Q: The target is a DUF1330 domain-containing protein from Actinomycetes: MAVDPRGADLARLTEEDPGGPVVMLNLLRFAPDGRSSYEEYSRRAAAFLKRYGGELLYAGDGGTPLVAEDGQAWDAVLLVRYPDRAAFSRMVADPEYQEITGLRSRALAEAVLQPTSPWSPVVNGDHEVRTVSASCEPDHQ

The starting binder is a nanobody, numbered sequentially along its chain: QLQLVESGGGLVQAGGSMRLSCAASRNVFFMTLGWHRQAPGKQRELVAKIWLGDPDYADSVKGRFTISRDNTKNTVYLQMNSLKVEDTAVYYCAARLSKLNPPYWGQGTQVTVSS

In silico complex, binder last:
């Protein structure tokens, strides 16, 4: 079972890049006693997320699925946003990050790591979208 | 739903040490945990926060305070050394999953530093 991205997968991630932010979906099933290894990986990975602009948007424990095919159950779900796919690829390519990936690999029996593109700003509840980029600032900042 | 309960506050002499604890009622491993304080007549201010293993501190406490966590107990700690009268405040524990979520707050614990 693949739990880590391979070279061909990383090449395709770059080739198919639509531009803009990417939210990486993590669906995790832990190996026996793997939760502690994943927690240690996460502690060490925090510095790399900070370095490459990664931001945790959601983390949660999986419950019993209400609707699923056999074997479609996950112990944890994380959503991590990166500024773009290149930022994620640079993090994976960082030799210091590669020193800790064994903790992740040993932690997981099964995983999905899937790029998603965030939807455009929501127009229901209509209001001017304020940017926090260097080109535009909120009124009271 | 998530409850945060602070303990460990009290009276201490300037130059002394004190450790605050904050117990969470459920798993907070991926949350940013932090300590804020509010002195009488002042606004609440961030003291320290930690996400996983990555702490940040207010300039006024760097080198004197250490934030840490024990994930087996869902507990975050603030070790306060070399205490000053200016550190006198109510200290509040906070937890937040991401900037997309409002923080959860504890009810606070009083720290009083006497000269």
């Amino acid at each position: 079972m693949a739990v880590d991205p391979r070279g061909a997968d990383l090449a395709r991630l770059t080739e198919e890049d639509p531009g803009g932010p990417v939210v990486m979906l993590n669906l995790l099933r832990f190996a026996p006693d793997g939760r502690s290894s994943y927690e240690e990986y996460s502690r060490r990975a925090a510095a790399f997320l900070k370095r490459y602009g990664g931001e945790l948007l959601y983390a949660g424990d999986g419950g019993t699925p209400l609707v699923a095919e056999d074997g479609q159950a996950w112990d944890a779900v994380l959503l991590v946003r990166y500024p773009d796919r290149a930022a994620f690829s640079r993090m994976v390519a960082d030799p210091e990050y590669q020193e800790i990936t064994g903790l992740r690999s040993r932690a997981l029996a099964e995983a999905v790591l899937q790029p998603t593109s965030p939807w455009s700003p929501v127009v229901n509840g209509d209001h001017e979208v304020r940017t926090v980029s260097a080109s535009c600032e909120p009124d009271h900042q | 739903q998530l409850q945060l309960v602070e303990s460990g506050g009290g009276l201490v002499q300037a130059g002394g040490s004190m450790r605050l604890s904050c117990a969470a009622s459920r798993n907070v491993f991926f949350m940013t945990l932090g300590w804020h304080r509010q002195a009488p007549g002042k606004q609440r201010e961030l003291v320290a926060k930690i996400w996983l293993g990555d702490p940040d501190y207010a300039d006024s406490v760097k080198g004197r305070f250490t934030i840490s966590r024990d994930n087996t107990k869902n507990t975050v700690y603030l070790q306060m050394n070399s205490l000053k009268v200016e550190d006198t405040a109510v200290y509040y524990c906070a937890a937040r999953l991401s900037k997309l979520n409002p923080p959860y707050w504890g009810q606070g614990t009083q720290v009083t530093v006497s000269s």

A: All structures and binding outcomes here come from computation, not experiment.

Q: The first mutant is N27E, in the binder's CDR1, where N27 has no consistent contact with the target. What happens?

A: It underperforms the starting design in silico. The mutant cannot be placed reliably on the target, and no lost contact explains why. The starting design remains the incumbent.

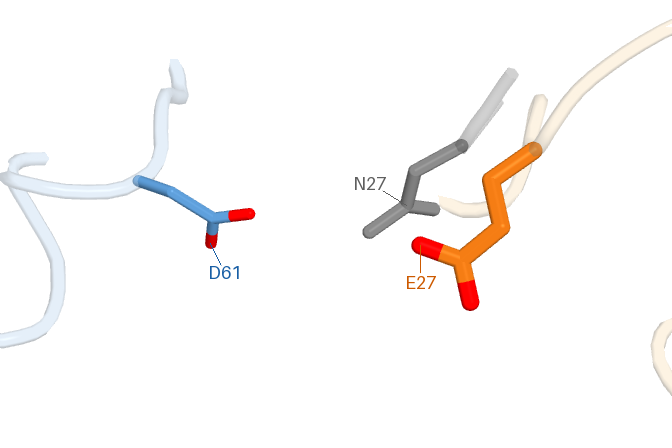
N27E with target D61, showing the old side chain in gray, the new one in orange and the target in blue. The close-ups each come from a single predicted structure, whose polar contacts are dashed; only those that persist from model to model count as bonds in the text.

Q: Binder F30 nestles against target Y38, S42, L56, A59 and L78. What does F30Y do?

A: Predicted binding is essentially unchanged, so the incumbent stays. The binder shifts, and Y30 hydrogen-bonds to target S42 and keeps the other contacts except Y38. The gain and loss may cancel.

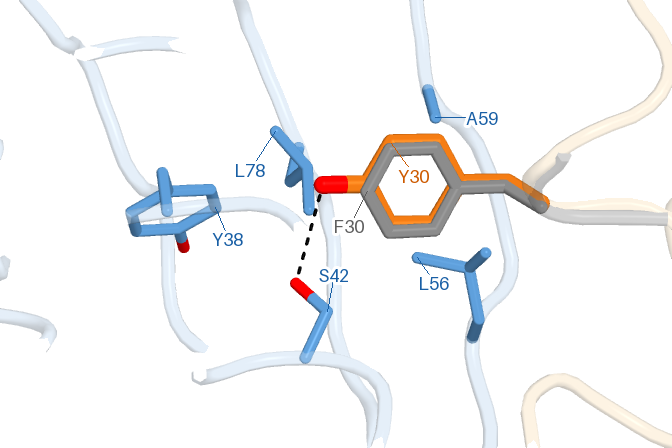
F30Y among target Y38, S42, L56, A59 and L78, with the old binder overlaid on the new pose.

Q: In CDR3, binder L97 rests on target Y58, while K99 lies against target E55 and forms a salt bridge with it. How does L97M+K99S fare?

A: It is predicted to bind far more tightly and becomes the incumbent. M97 still meets target Y58, S99 hydrogen-bonds to target E55 through both backbone and side chain, and binder F29 picks up target R43. Small serine may let the loop sit closer, and flexible methionine may fit better, but neither edit can be credited alone.

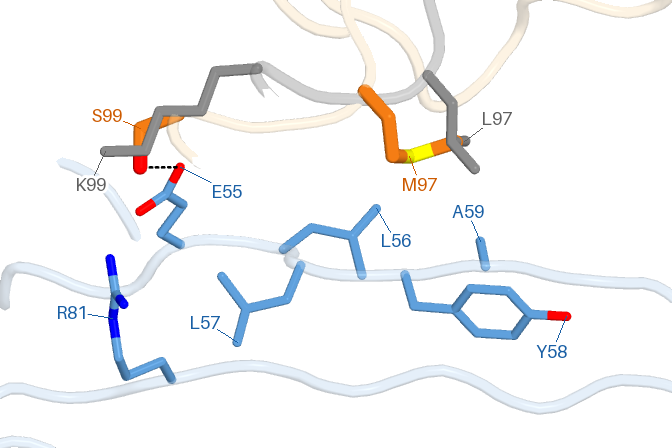
L97M+K99S with target E55, L56, L57, Y58, A59 and R81.

Q: In CDR2, binder L52 contacts target S42, R43 and A46, and G53 grazes R43. What about L52I+G53R?

A: This is a far poorer predicted binder than the incumbent, and no trustworthy binding arrangement emerges. Isoleucine's branching near the backbone might spoil the fit against the helix, or the new arginine might repel target R43.

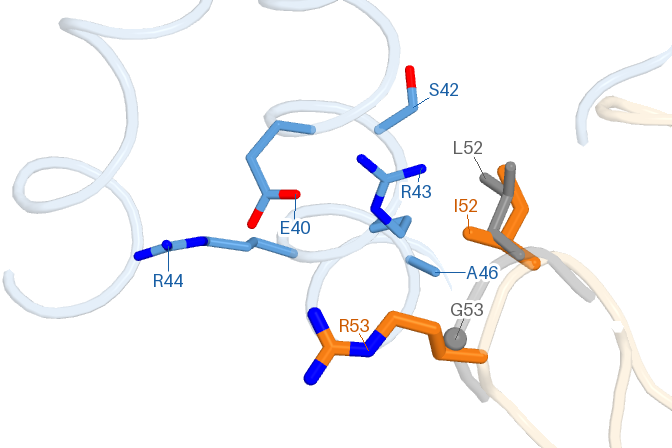
L52I+G53R with target E40, S42, R43, R44 and A46.

Q: Binder S99 hydrogen-bonds to target E55, whereas P103 has no regular partner. What comes of S99E+P103Q?

A: Predicted binding is greatly reduced. The binder moves, E99 only brushes target V129, T131 and E137, and Q103 finds no lasting contact. Binder M97 and L100 also lose target Y58 and L57, respectively. Repulsion between E99 and target E55 could dislodge the loop, though losing the proline may contribute.

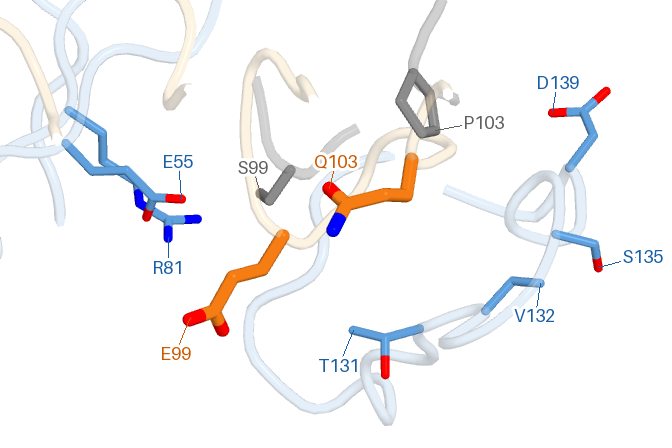
S99E+P103Q with target E55, R81, T131, V132, S135 and D139.

Q: And G53D, where the binder's glycine only just reaches target R43?

A: It performs about the same as the incumbent in silico and is not kept. D53 lies against target R43 and forms a salt bridge. The cost of stripping water from the charges, or of losing glycine's backbone freedom, may offset that gain.

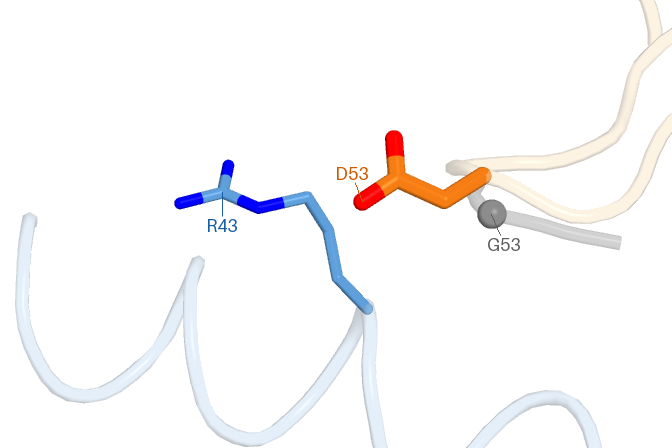
G53D with target R43.

Q: Binder F29 leans on target E39, S42 and R43, and T32 hydrogen-bonds to target Q141. What does F29D+T32E do?

A: It is predicted to weaken binding sharply, leaving no dependable pose. Aspartate removes an aromatic surface and may repel target E39, while glutamate may not reproduce threonine's hydrogen bond. Their effects cannot be separated.

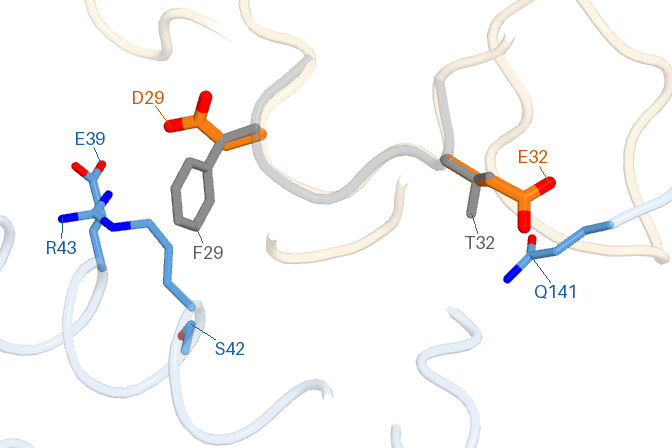
F29D+T32E overlaid on the earlier design's pose, with target E39, S42, R43 and Q141.

Q: Binder W51 covers target A46, L49 and L56, while R96 skims target Q141. How does W51M+R96L compare?

A: It underperforms the incumbent in silico. In a shifted pose, M51 makes only glancing contact with target A46, as does L96 with target H127, and binder F30 loses target S42. Methionine probably cannot cover this hydrophobic patch as tryptophan's broad ring does, although R96L may also matter.

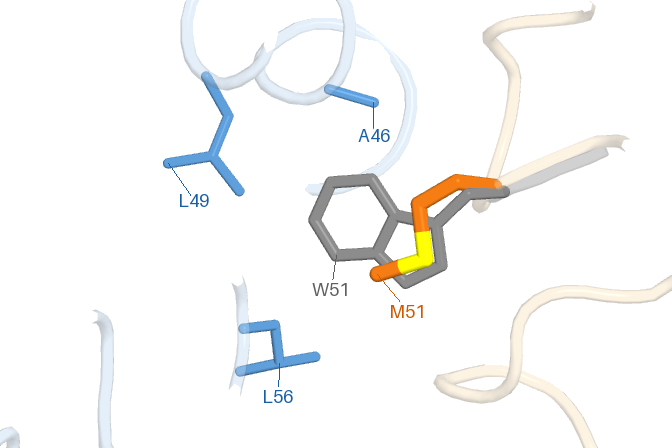
W51M with target A46, L49 and L56.

Q: Binder M97 sits against target Y58. What happens with M97V?

A: The mutant is predicted to bind far more weakly. V97 scarcely reaches target L56, L57 and Y58. Both leucine and methionine engage Y58, so valine is probably too short, despite being hydrophobic too.

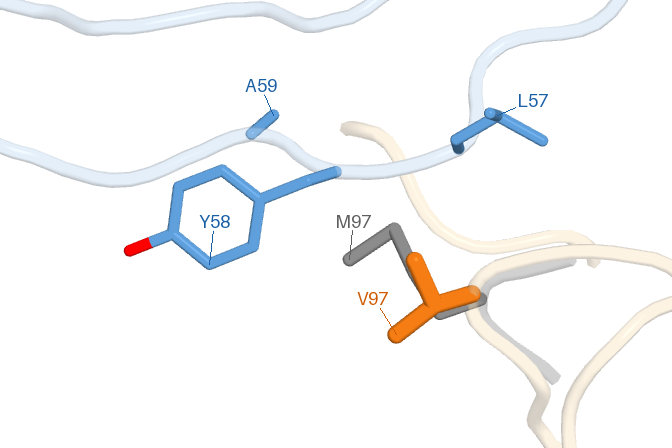
M97V with target L57, Y58 and A59.

Q: What about L100F, where the binder's leucine contacts target L57?

A: Predicted binding is reduced. F100 keeps target L57 and adds V122, V123 and N124, but the binder shifts and its M97 comes off target Y58. The larger ring seems to gain its contacts at the expense of a more useful one.

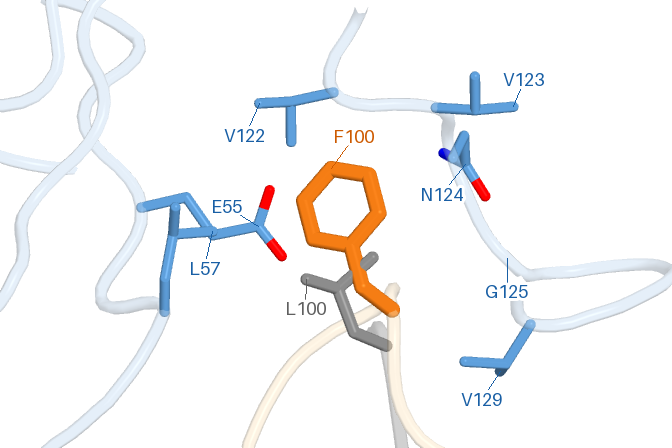
L100F with target E55, L57, V122, V123, N124, G125 and V129.

Q: Binder S98 also rests on target L57, and P103 has no persistent contact. How does S98I+P103R fare?

A: It underperforms by a wide margin in silico, and its position on the target is uncertain. Isoleucine could crowd the target strand, or replacing proline could reshape CDR3.

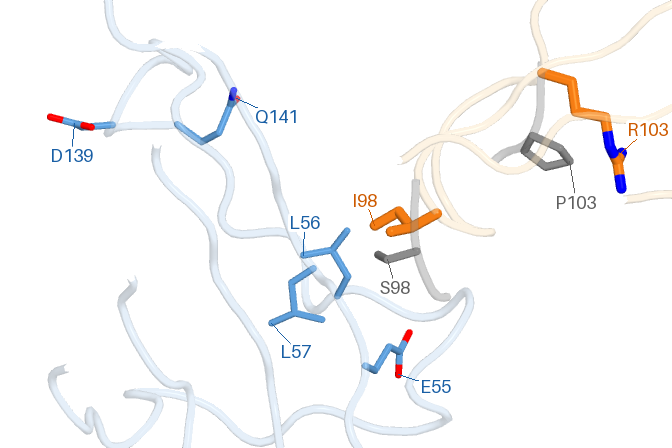
S98I+P103R with target E55, L56, L57, D139 and Q141.

Q: Binder R96 makes marginal contact with target Q141. What does R96Q change?

A: Predicted binding stays about level, and the incumbent keeps R96. Q96 has no stable partner on the target, which suggests that the arginine's charge and light contact add little.

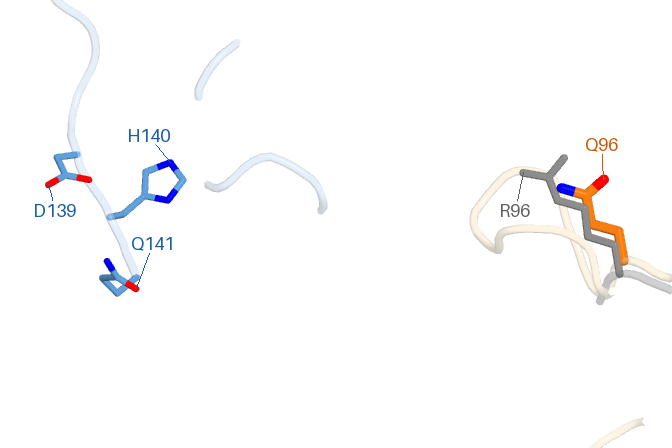
R96Q with target D139, H140 and Q141.

Q: In CDR2, binder D54 forms a salt bridge with target K50. What comes of D54L?

A: It outperforms the incumbent in silico and replaces it, carrying L97M+K99S along. The pose adjusts, L54 settles on target A46 and A47, and binder M97 gains target L57. Covering these small nonpolar helix residues appears to be worth more than the salt bridge, perhaps helped by the extra CDR3 contact.

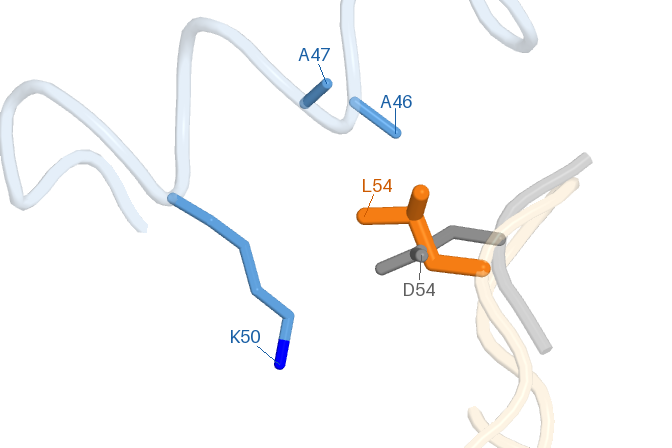
D54L with target A46, A47 and K50.

Q: In this incumbent, binder F29 contacts target E39 and S42, and P103 brushes target H140 and Q141. What about F29M+P103I?

A: It is a much poorer predicted binder. M29 retains only target E39, I103 makes no consistent contact, and binder M97 loses target L57. The flat ring may suit the helix better, or proline may hold CDR3 in shape; the pair leaves this open.

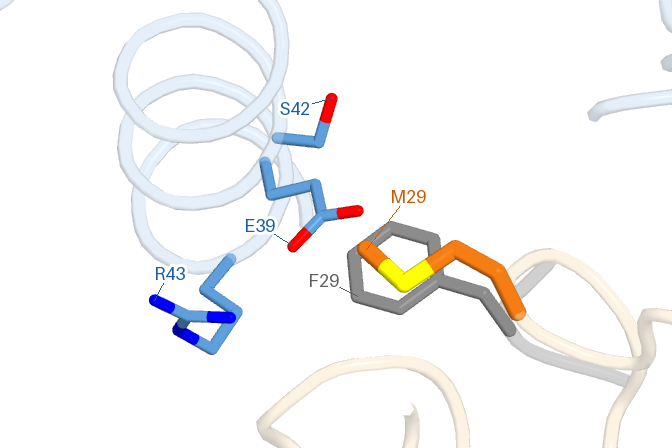
F29M with target E39, S42 and R43.

Q: Binder F30 still lies among target Y38, S42, L56, A59 and L78, and G53 grazes target R43. How does F30V+G53E do?

A: It is predicted to bind much more weakly, with no convincing placement on the target. Valine is probably too small for a site that accepts phenylalanine or tyrosine. The earlier tolerance of G53D points toward F30V as the cause, without clearing G53E.

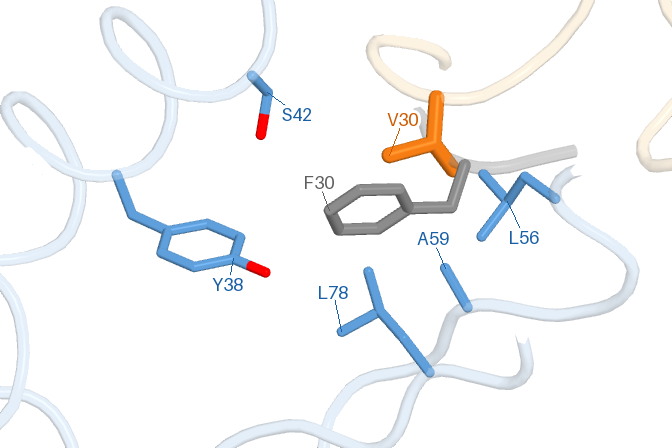
F30V with target Y38, S42, L56, A59 and L78.

Q: Which design is best overall?

A: The incumbent with D54L+L97M+K99S is predicted to bind far more tightly than the start, though confidence in its modelled interface is only moderate. Its sequence is: QLQLVESGGGLVQAGGSMRLSCAASRNVFFMTLGWHRQAPGKQRELVAKIWLGLPDYADSVKGRFTISRDNTKNTVYLQMNSLKVEDTAVYYCAARMSSLNPPYWGQGTQVTVSS

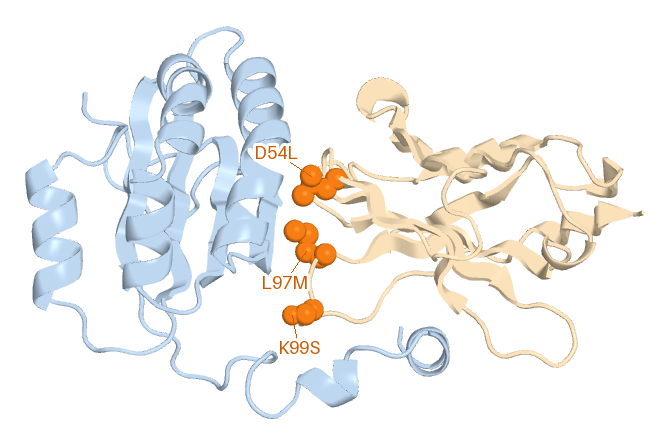
The final complex, with the target in pale blue, the binder in pale orange and the side chains changed by D54L+L97M+K99S as orange spheres.

Q: What does this target want from a binder?

A: The predictions favor a largely hydrophobic surface spanning the target's helix and neighboring strands. In CDR1, that means an aromatic ring at binder position 30, reaching target S42, L56, A59 and L78, with binder F29 alongside on the helix. In CDR2, they favor the bulky W51 and leucines at 52 and 54, gathered around target A46.

In CDR3, they favor a long nonpolar side chain at 97 against target Y58, a small residue at 98 and leucine at 100 against target L57, and a small hydrogen-bond donor at 99 for target E55. The preferences at binder positions 29, 51, 52, 98 and 99 are less certain because they rest on paired edits.

The predictions argue against shortening binder residue 97, enlarging 100 or putting glutamate at 27. More tentatively, they discourage removing the interface aromatics or P103, and placing acids near target E39 or E55. Salt bridges alone promise little here: adding one to target R43 leaves predicted binding unchanged, while trading one with target K50 for nonpolar contact improves it.